Biochemist: An asparagine sits in a short loop between a strand and a helix of our target, a PqqD family protein from Pseudomonadota, and a nanobody reaches its backbone.

The target sequence is: MSFDRIRRAFADGRLTANPLDDGSGVVLDTAGERLLTMNATGMALVQAIEAGTTDEAALTEVLTSRFEVDQERALADLRQFVERLVEALN

The starting nanobody is: QVQLVESGGSLVQPGGSLRLSCAASGRISDDTLFGWFRQAPGKEREFVAAIRASGDSPNYADSAKGRFTLSRDNTKNTVYLQMNSLKPDDTAVYYCAALDPPPGGFILHANPYWGQGTQVTVSS

A model of the two together, with the target as the first chain:
């Protein structure tokens, strides 16, 4: 449910992702006029969600395949990302 | 704690040029990213360009590529947006923003600091 809300926010243009050359990025919340900076982990999640990956297990695998992080840490990072991003959307 | 002042907005003809300035005061870390955003009448604010302290390569929105150049003067905490080949669609209030990276242990960070805006009008 929260992943679908996030995906729709990008699809609708409420959130726009602006990657930087070091893998980090800036996300603009156009409705709330908020600016979010993200580290490389956050931008990898944004890019995967924009590409249509909204399953928790699949997103956790994006992190474990791209970063030196085990599954438990990747799941914790994913849940922090979702919690914080949903807070910004409210 | 950070204050931002934009200047340089003006009325220009299509094809003209302007240079916007953003002067930052207050506590600025070496990792602060400076960004330009704009908001046309009746539209939502959108990203234009950003430059970070650790890289020499600014990042541009597609609408700005090839026409706008972002540079910084770290000795004065000032960033500049050189806008060339201006089009009526570039008419907007331009805002400067200071963006801090996420603190350690965090994936994202909300950055609330905006300047007051400077008006750019491109009209034939």

How do they meet?

Structural biologist: That asparagine is N39. The binder's CDR3 runs alongside the target's L35 to N39, pairing backbone to backbone, and rests I107 and L108 against the helices. CDR2 faces the target's L20 to D22. Nanobody numbering is simply sequential. All structures and outcomes here are computer predictions, with no laboratory measurement behind them.

Biochemist: Each round modifies the parent, the best design so far. What comes of D100->P and F106->L in CDR3?

Structural biologist: The modelled interface holds level, so the parent stays. Proline keeps the backbone hydrogen bond to the target's T37, suggesting the aspartate side chain is dispensable. L106 lies against the target's Q80 and R84 but gives up the bond to N39, and the binder's R45 loses its salt bridge to the target's E33.

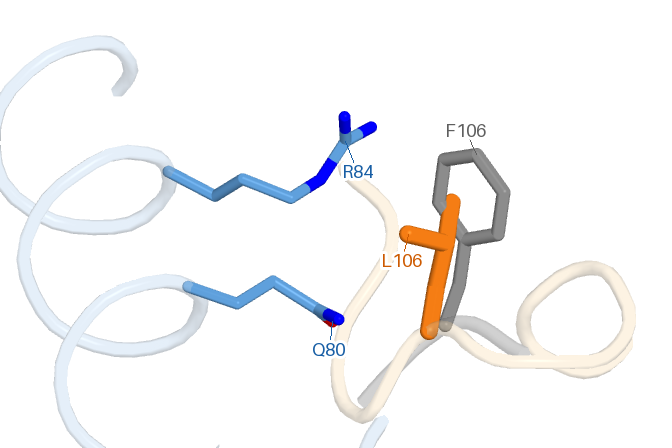
The F106->L swap beside the target's Q80 and R84, with the old side chain gray, the new one orange and target residues blue. These views use one predicted model apiece and draw its polar contacts as dashes; the text follows the consensus of the predictions, so the two can differ.

Biochemist: And R52->F in CDR2 with N111->E in CDR3?

Structural biologist: The modelled interface deteriorates, and the variant cannot be placed reliably. In the parent, R52 forms salt bridges with the target's D21 and D22, which phenylalanine cannot do. N111 hydrogen-bonds to the target's L35 and T37, where a longer, charged glutamate may fit poorly. Either swap could be responsible.

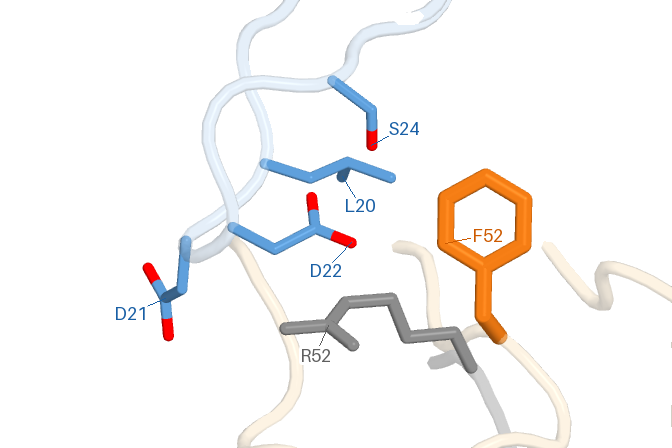
R52->F near the target's L20, D21, D22 and S24.

Biochemist: What about A97->Y and P102->D, both in CDR3?

Structural biologist: Again the modelled interface deteriorates, with no trustworthy arrangement to inspect. A97 only grazes the target's L35, and tyrosine may need more room than there is. P102 rests on the target's T37 and M38, so aspartate would bring charge to a partly greasy surface while loosening the loop.

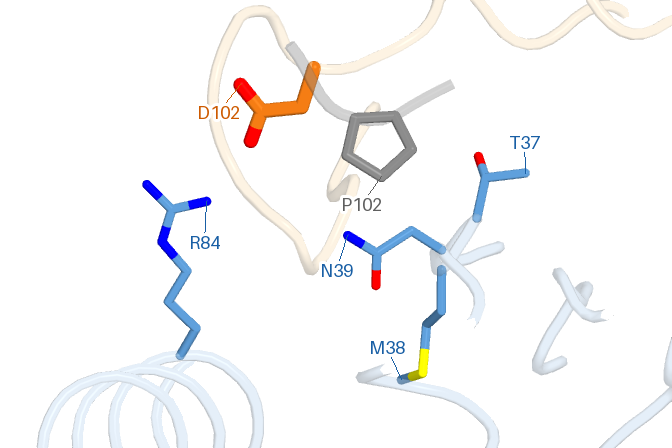
P102->D with the target's T37, M38, N39 and R84.

Biochemist: Suppose we combine R52->N, D100->N, L108->M and H109->P.

Structural biologist: The modelled interface deteriorates and the docking becomes uncertain. Asparagine at 52 removes the charge facing the target's acidic loop. The binder's H109 pairs its backbone with the target's T37, and proline has no amide hydrogen to donate. Those are plausible causes, though the milder swaps at 100 and 108 cannot be cleared.

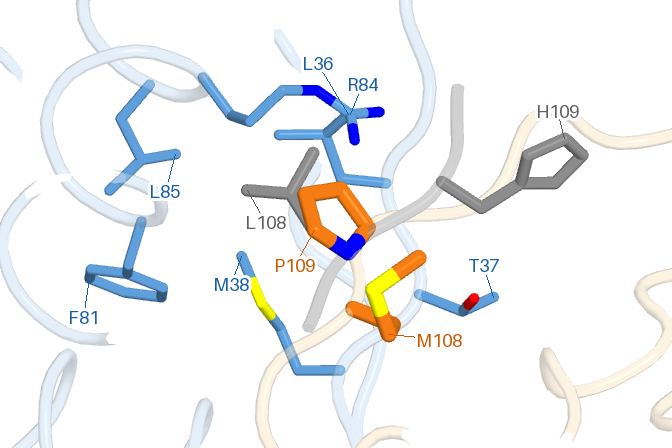
L108->M and H109->P by the target's T37, M38, R84 and L85.

Biochemist: How do D100->G, F106->Y, L108->W and H109->R fare?

Structural biologist: They leave the modelled interface essentially unchanged and are not kept. W108 retains leucine's contacts with the target's M38, R84 and L85 and adds L36 and F81. R109 preserves the backbone pairing with T37. However, G100 and Y106 lose the bonds to T37 and N39, so gains and losses may cancel.

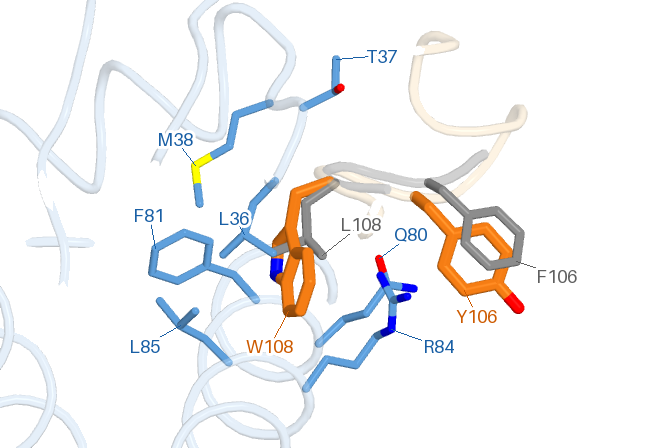
L108->W and F106->Y among the target's M38, Q80, F81, R84 and L85.

Biochemist: Next come A97->F, L99->F, I107->Y and H109->P.

Structural biologist: With those, the modelled interface deteriorates, and no dependable pose emerges. The parent's L99 sits on the target's V26 and L35, and its I107 on T41, D77 and F81. Three new aromatic rings could crowd the loop, and proline again threatens the pairing with T37.

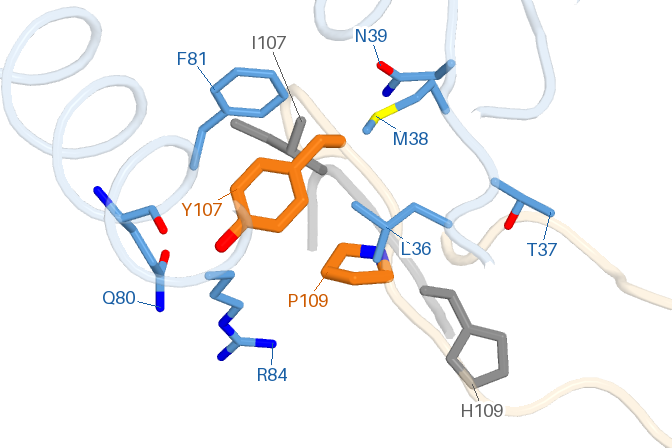
I107->Y and H109->P near the target's T37, N39, Q80 and F81.

Biochemist: What happens with A97->Y, P101->S, I107->N and N111->H?

Structural biologist: The modelled interface deteriorates here too, leaving the binder's placement in doubt. Asparagine at 107 would put a polar amide where isoleucine meets the target's F81, and histidine could disturb N111's bond to the target's T37. A97 and P101 hardly contact the target, so their swaps might act through loop shape.

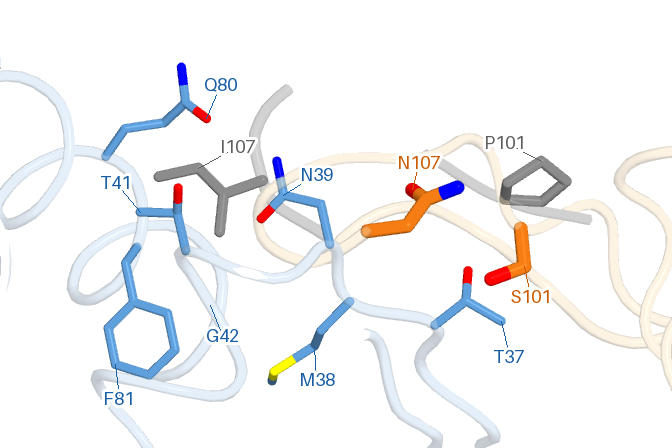
I107->N and P101->S, with the variant overlaid on the parent's pose, near the target's T37, N39, T41 and F81.

Biochemist: And N59->F in CDR2 together with P101->Q?

Structural biologist: The modelled interface deteriorates, without a convincing complex. The binder's N59 lies against the target's L20, which might seem to suit phenylalanine, while P101 merely brushes T37. The old contacts don't explain this result.

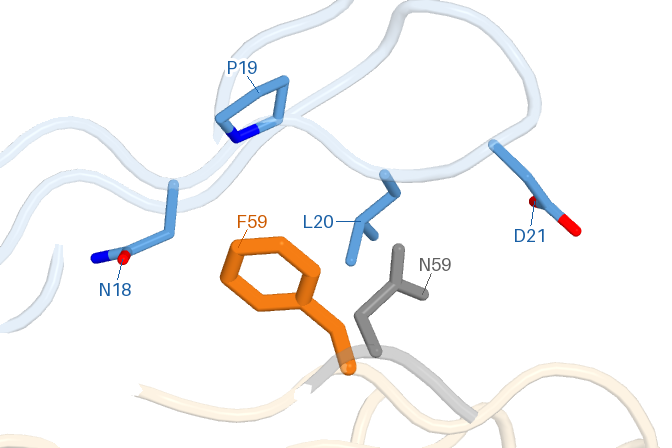
N59->F beside the target's N18, P19, L20 and D21.

Biochemist: What of N59->K and I107->L?

Structural biologist: There is no real change in the modelled interface, so the starting design remains the parent. Lysine still rests on the target's L20. L107 keeps the backbone pairing with N39 and the contacts with T41, D77 and F81, adding G42 but dropping a bond to Q80. That spot seems to accept either aliphatic shape.

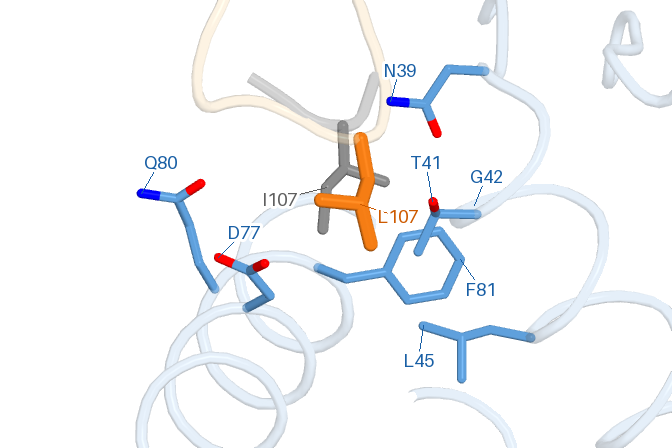
I107->L against the target's N39, T41, G42, D77 and F81.

Biochemist: Then F106->M with P112->S, both in CDR3?

Structural biologist: The modelled interface improves, and this becomes the parent. M106 keeps the backbone bond to the target's N39 but no longer leans on R84. S112 touches the target's L35, whereas proline made no steady contact. Replacing two rings with more flexible residues may let the loop settle, but neither swap can take the credit alone.

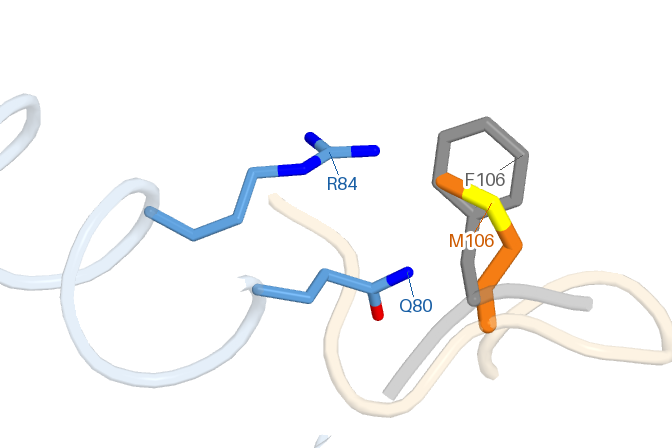
F106->M near the target's Q80 and R84.

Biochemist: From that parent, what do N59->A and S112->V do?

Structural biologist: The modelled interface deteriorates. Both positions still touch their target partners, L20 and L35, but alanine cannot make the hydrogen bond that N59 forms with D21's backbone in this parent. CDR3 also loosens: D100 loses its bond to the target's T37, P102 leaves M38, and M106 releases N39. Small polar side chains may serve better at one or both positions.

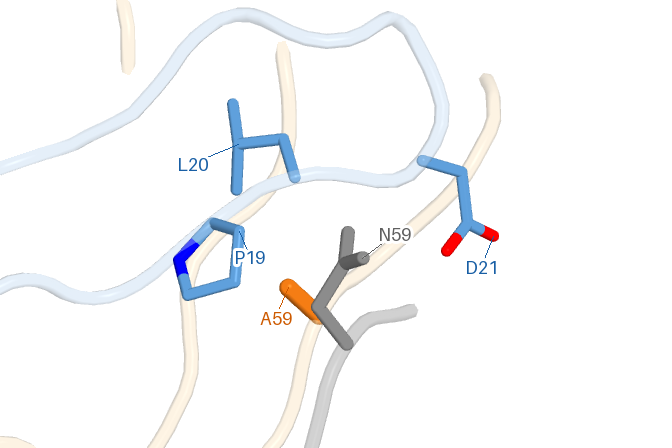
N59->A beside the target's P19, L20 and D21.

Biochemist: Take A97->G, P102->F, I107->L and N111->P.

Structural biologist: The modelled interface deteriorates sharply. Binder positions 97, 102 and 111 make no steady contact, L107 keeps only the target's F81, and L108 comes off M38 and L85. Since leucine at 107 was tolerated earlier, I suspect the others, which add or remove a proline or introduce glycine and could reshape CDR3.

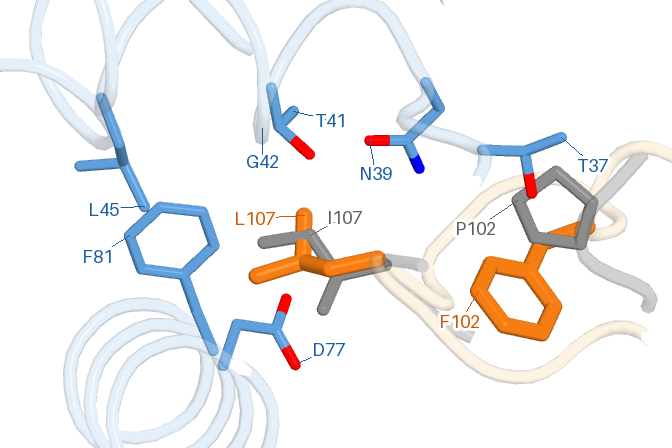
I107->L and P102->F with the target's T37, N39, D77 and F81.

Biochemist: How about S57->G in CDR2, plus L99->R, P101->I and S112->D?

Structural biologist: A large deterioration of the modelled interface follows, and the pose is unreliable. The binder's L99 covers the target's V26, L35 and T37, and S112 also touches L35. Arginine and aspartate would put charges on that mostly hydrophobic face, a likely cost. S57 and P101 make only glancing contacts, so their share is unclear.

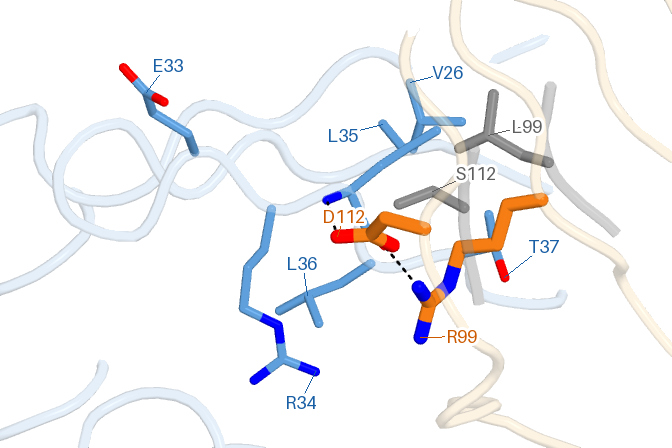
L99->R and S112->D around the target's V26, E33, L35 and T37.

Biochemist: And L99->V, P101->F, G105->D and L108->V, all in CDR3?

Structural biologist: The modelled interface improves, giving a new parent with a shifted pose. Where proline skimmed the target's T37, F101 spreads across L20, S24, G25, V26, T37 and M38. V99 keeps L35 and T37 but leaves V26, perhaps making room for the ring. The binder's D100 and P102 lose their contacts.

The loop also slides by about one residue. V108 gives up leucine's helix contacts and pairs its backbone with the target's T37, a strand-like role that suits valine. G104, D105 and M106 all hydrogen-bond to the target's N39. M106 now occupies the patch at T41, D77 and F81, and I107 the one at M38, F81, R84 and L85. The ring is an attractive explanation, but four swaps arrive together.

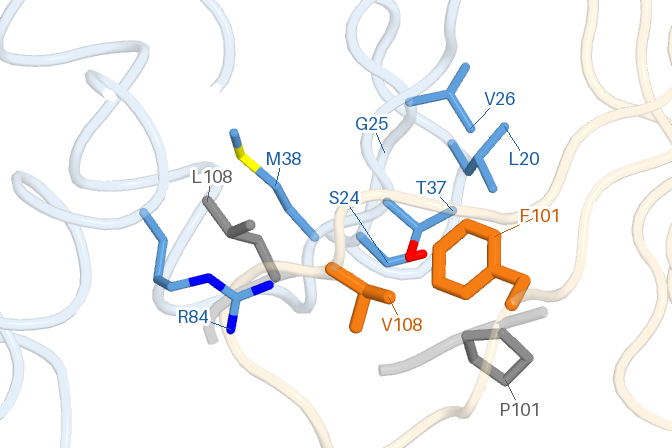
L108->V and P101->F with the target's L20, S24, V26, T37, M38 and R84.

Biochemist: What follows from H109->V and A110->G?

Structural biologist: The modelled interface stays about where it is, and the parent stands. V109 keeps the target's L36 and A88 but loses histidine's contacts with R84 and E87. G110 drops the backbone pairing with L35, and the binder's F101 slips off G25 and V26. New hydrogen bonds, from D100 to the target's T37 and from S112 to L35, may compensate.

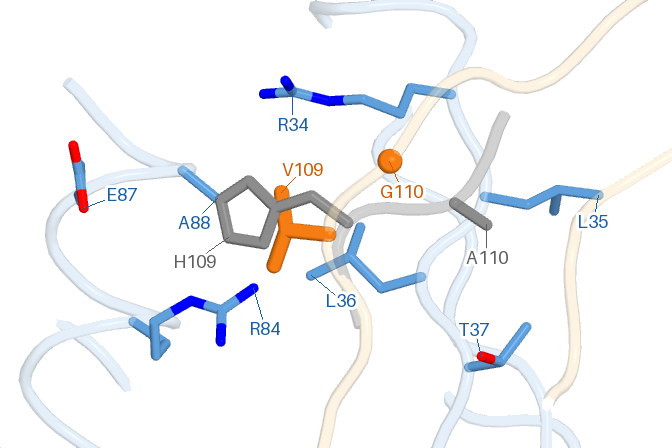
H109->V and A110->G beside the target's L35, L36, R84, E87 and A88.

Biochemist: What about M106->Q and S112->Y?

Structural biologist: That pair makes the modelled interface deteriorate. The more polar glutamine keeps a backbone bond to the target's N39 but abandons T41, D77 and F81. Y112 adds the target's R34 to L35, and the binder's D105 gains a salt bridge to R73, yet F101 loses G25, V26 and M38. I107 pairs with N39 again, suggesting the loop slides back.

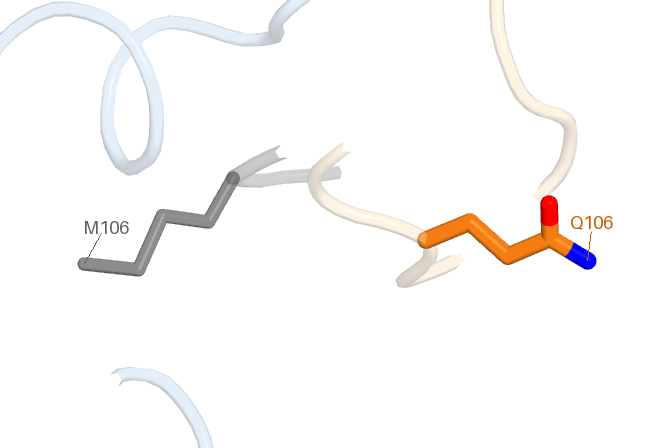
M106->Q, with the parent overlaid on the new pose and no target residue close enough to draw.

Biochemist: And L33->F in the binder's CDR1 with F101->T?

Structural biologist: The modelled interface deteriorates badly. Threonine touches only the target's T37, out of the broad surface the ring covered. F33 adds V26 to its L20 contact, but the binder's G104 and D105 lose their bonds to N39. This supports an anchoring role for F101, although the CDR1 swap may contribute.

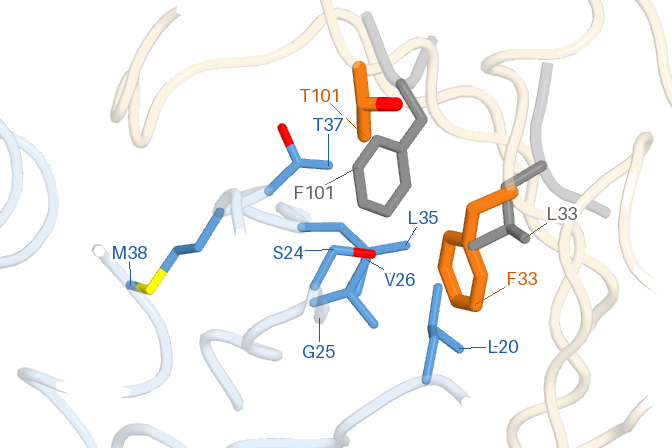
F101->T and L33->F facing the target's L20, V26, L35, T37 and M38.

Biochemist: What do L33->F, A50->S, N59->F and I107->L give?

Structural biologist: A steep deterioration in the modelled interface, despite some added contacts. F33 reaches the target's V26 and L35, L107 adds L36, and S50, like alanine, scarcely meets L20. But F59 trades L20 and the D21 hydrogen bond for P19, the binder's A110 unpairs from L35, and H109 leaves E87. The new rings may push the partners out of alignment.

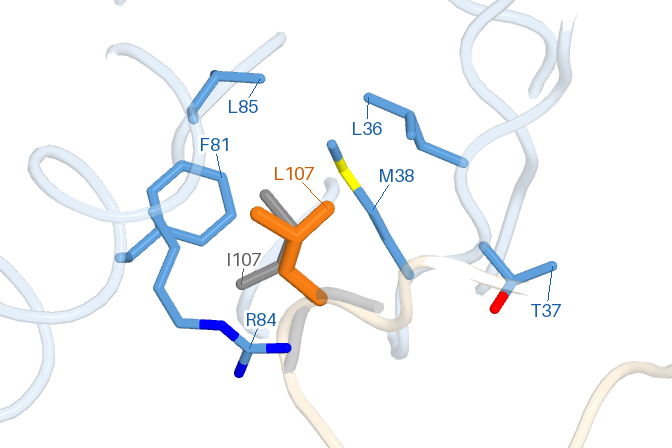
I107->L among the target's L36, M38, F81, R84 and L85.

Biochemist: So which design is best overall?

Structural biologist: The one carrying F106->M and P112->S, followed by L99->V, P101->F, G105->D and L108->V. Its modelled interface is greatly improved over the start and is predicted with confidence.

Its sequence is: QVQLVESGGSLVQPGGSLRLSCAASGRISDDTLFGWFRQAPGKEREFVAAIRASGDSPNYADSAKGRFTLSRDNTKNTVYLQMNSLKPDDTAVYYCAAVDFPPGDMIVHANSYWGQGTQVTVSS

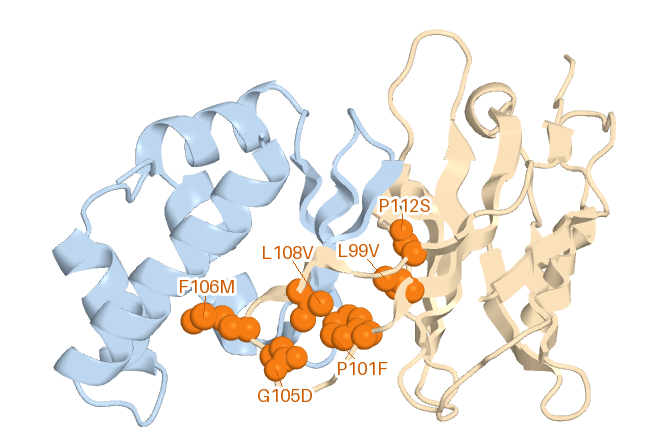
The whole final complex, with the target pale blue, the binder pale orange and side chains that differ from the start as orange spheres.

Biochemist: What does this target want from a binder?

Structural biologist: The predictions favor a CDR3 that pairs its backbone with the target's L35, T37 and N39, here through binder positions 110, 108 and 104 to 106. Around that pairing they favor an aromatic ring at 101 over the target's L20, V26 and M38, methionine at 106 and isoleucine at 107 against F81 and its neighbors, and an aliphatic residue at 99 on L35. The binder's framework residues F37 and W114 cover the target's L28 and L35.

At the edges, the favored design keeps R52 opposite the target's D22, N59 bonded to D21's backbone, and a small serine at 112. The predictions disfavor combinations that put proline into the pairing stretch, charge onto the L35 face, polar residues against F81, or aromatic rings at binder positions 33, 59 or 97. Because every round mixes swaps, these preferences remain inferences.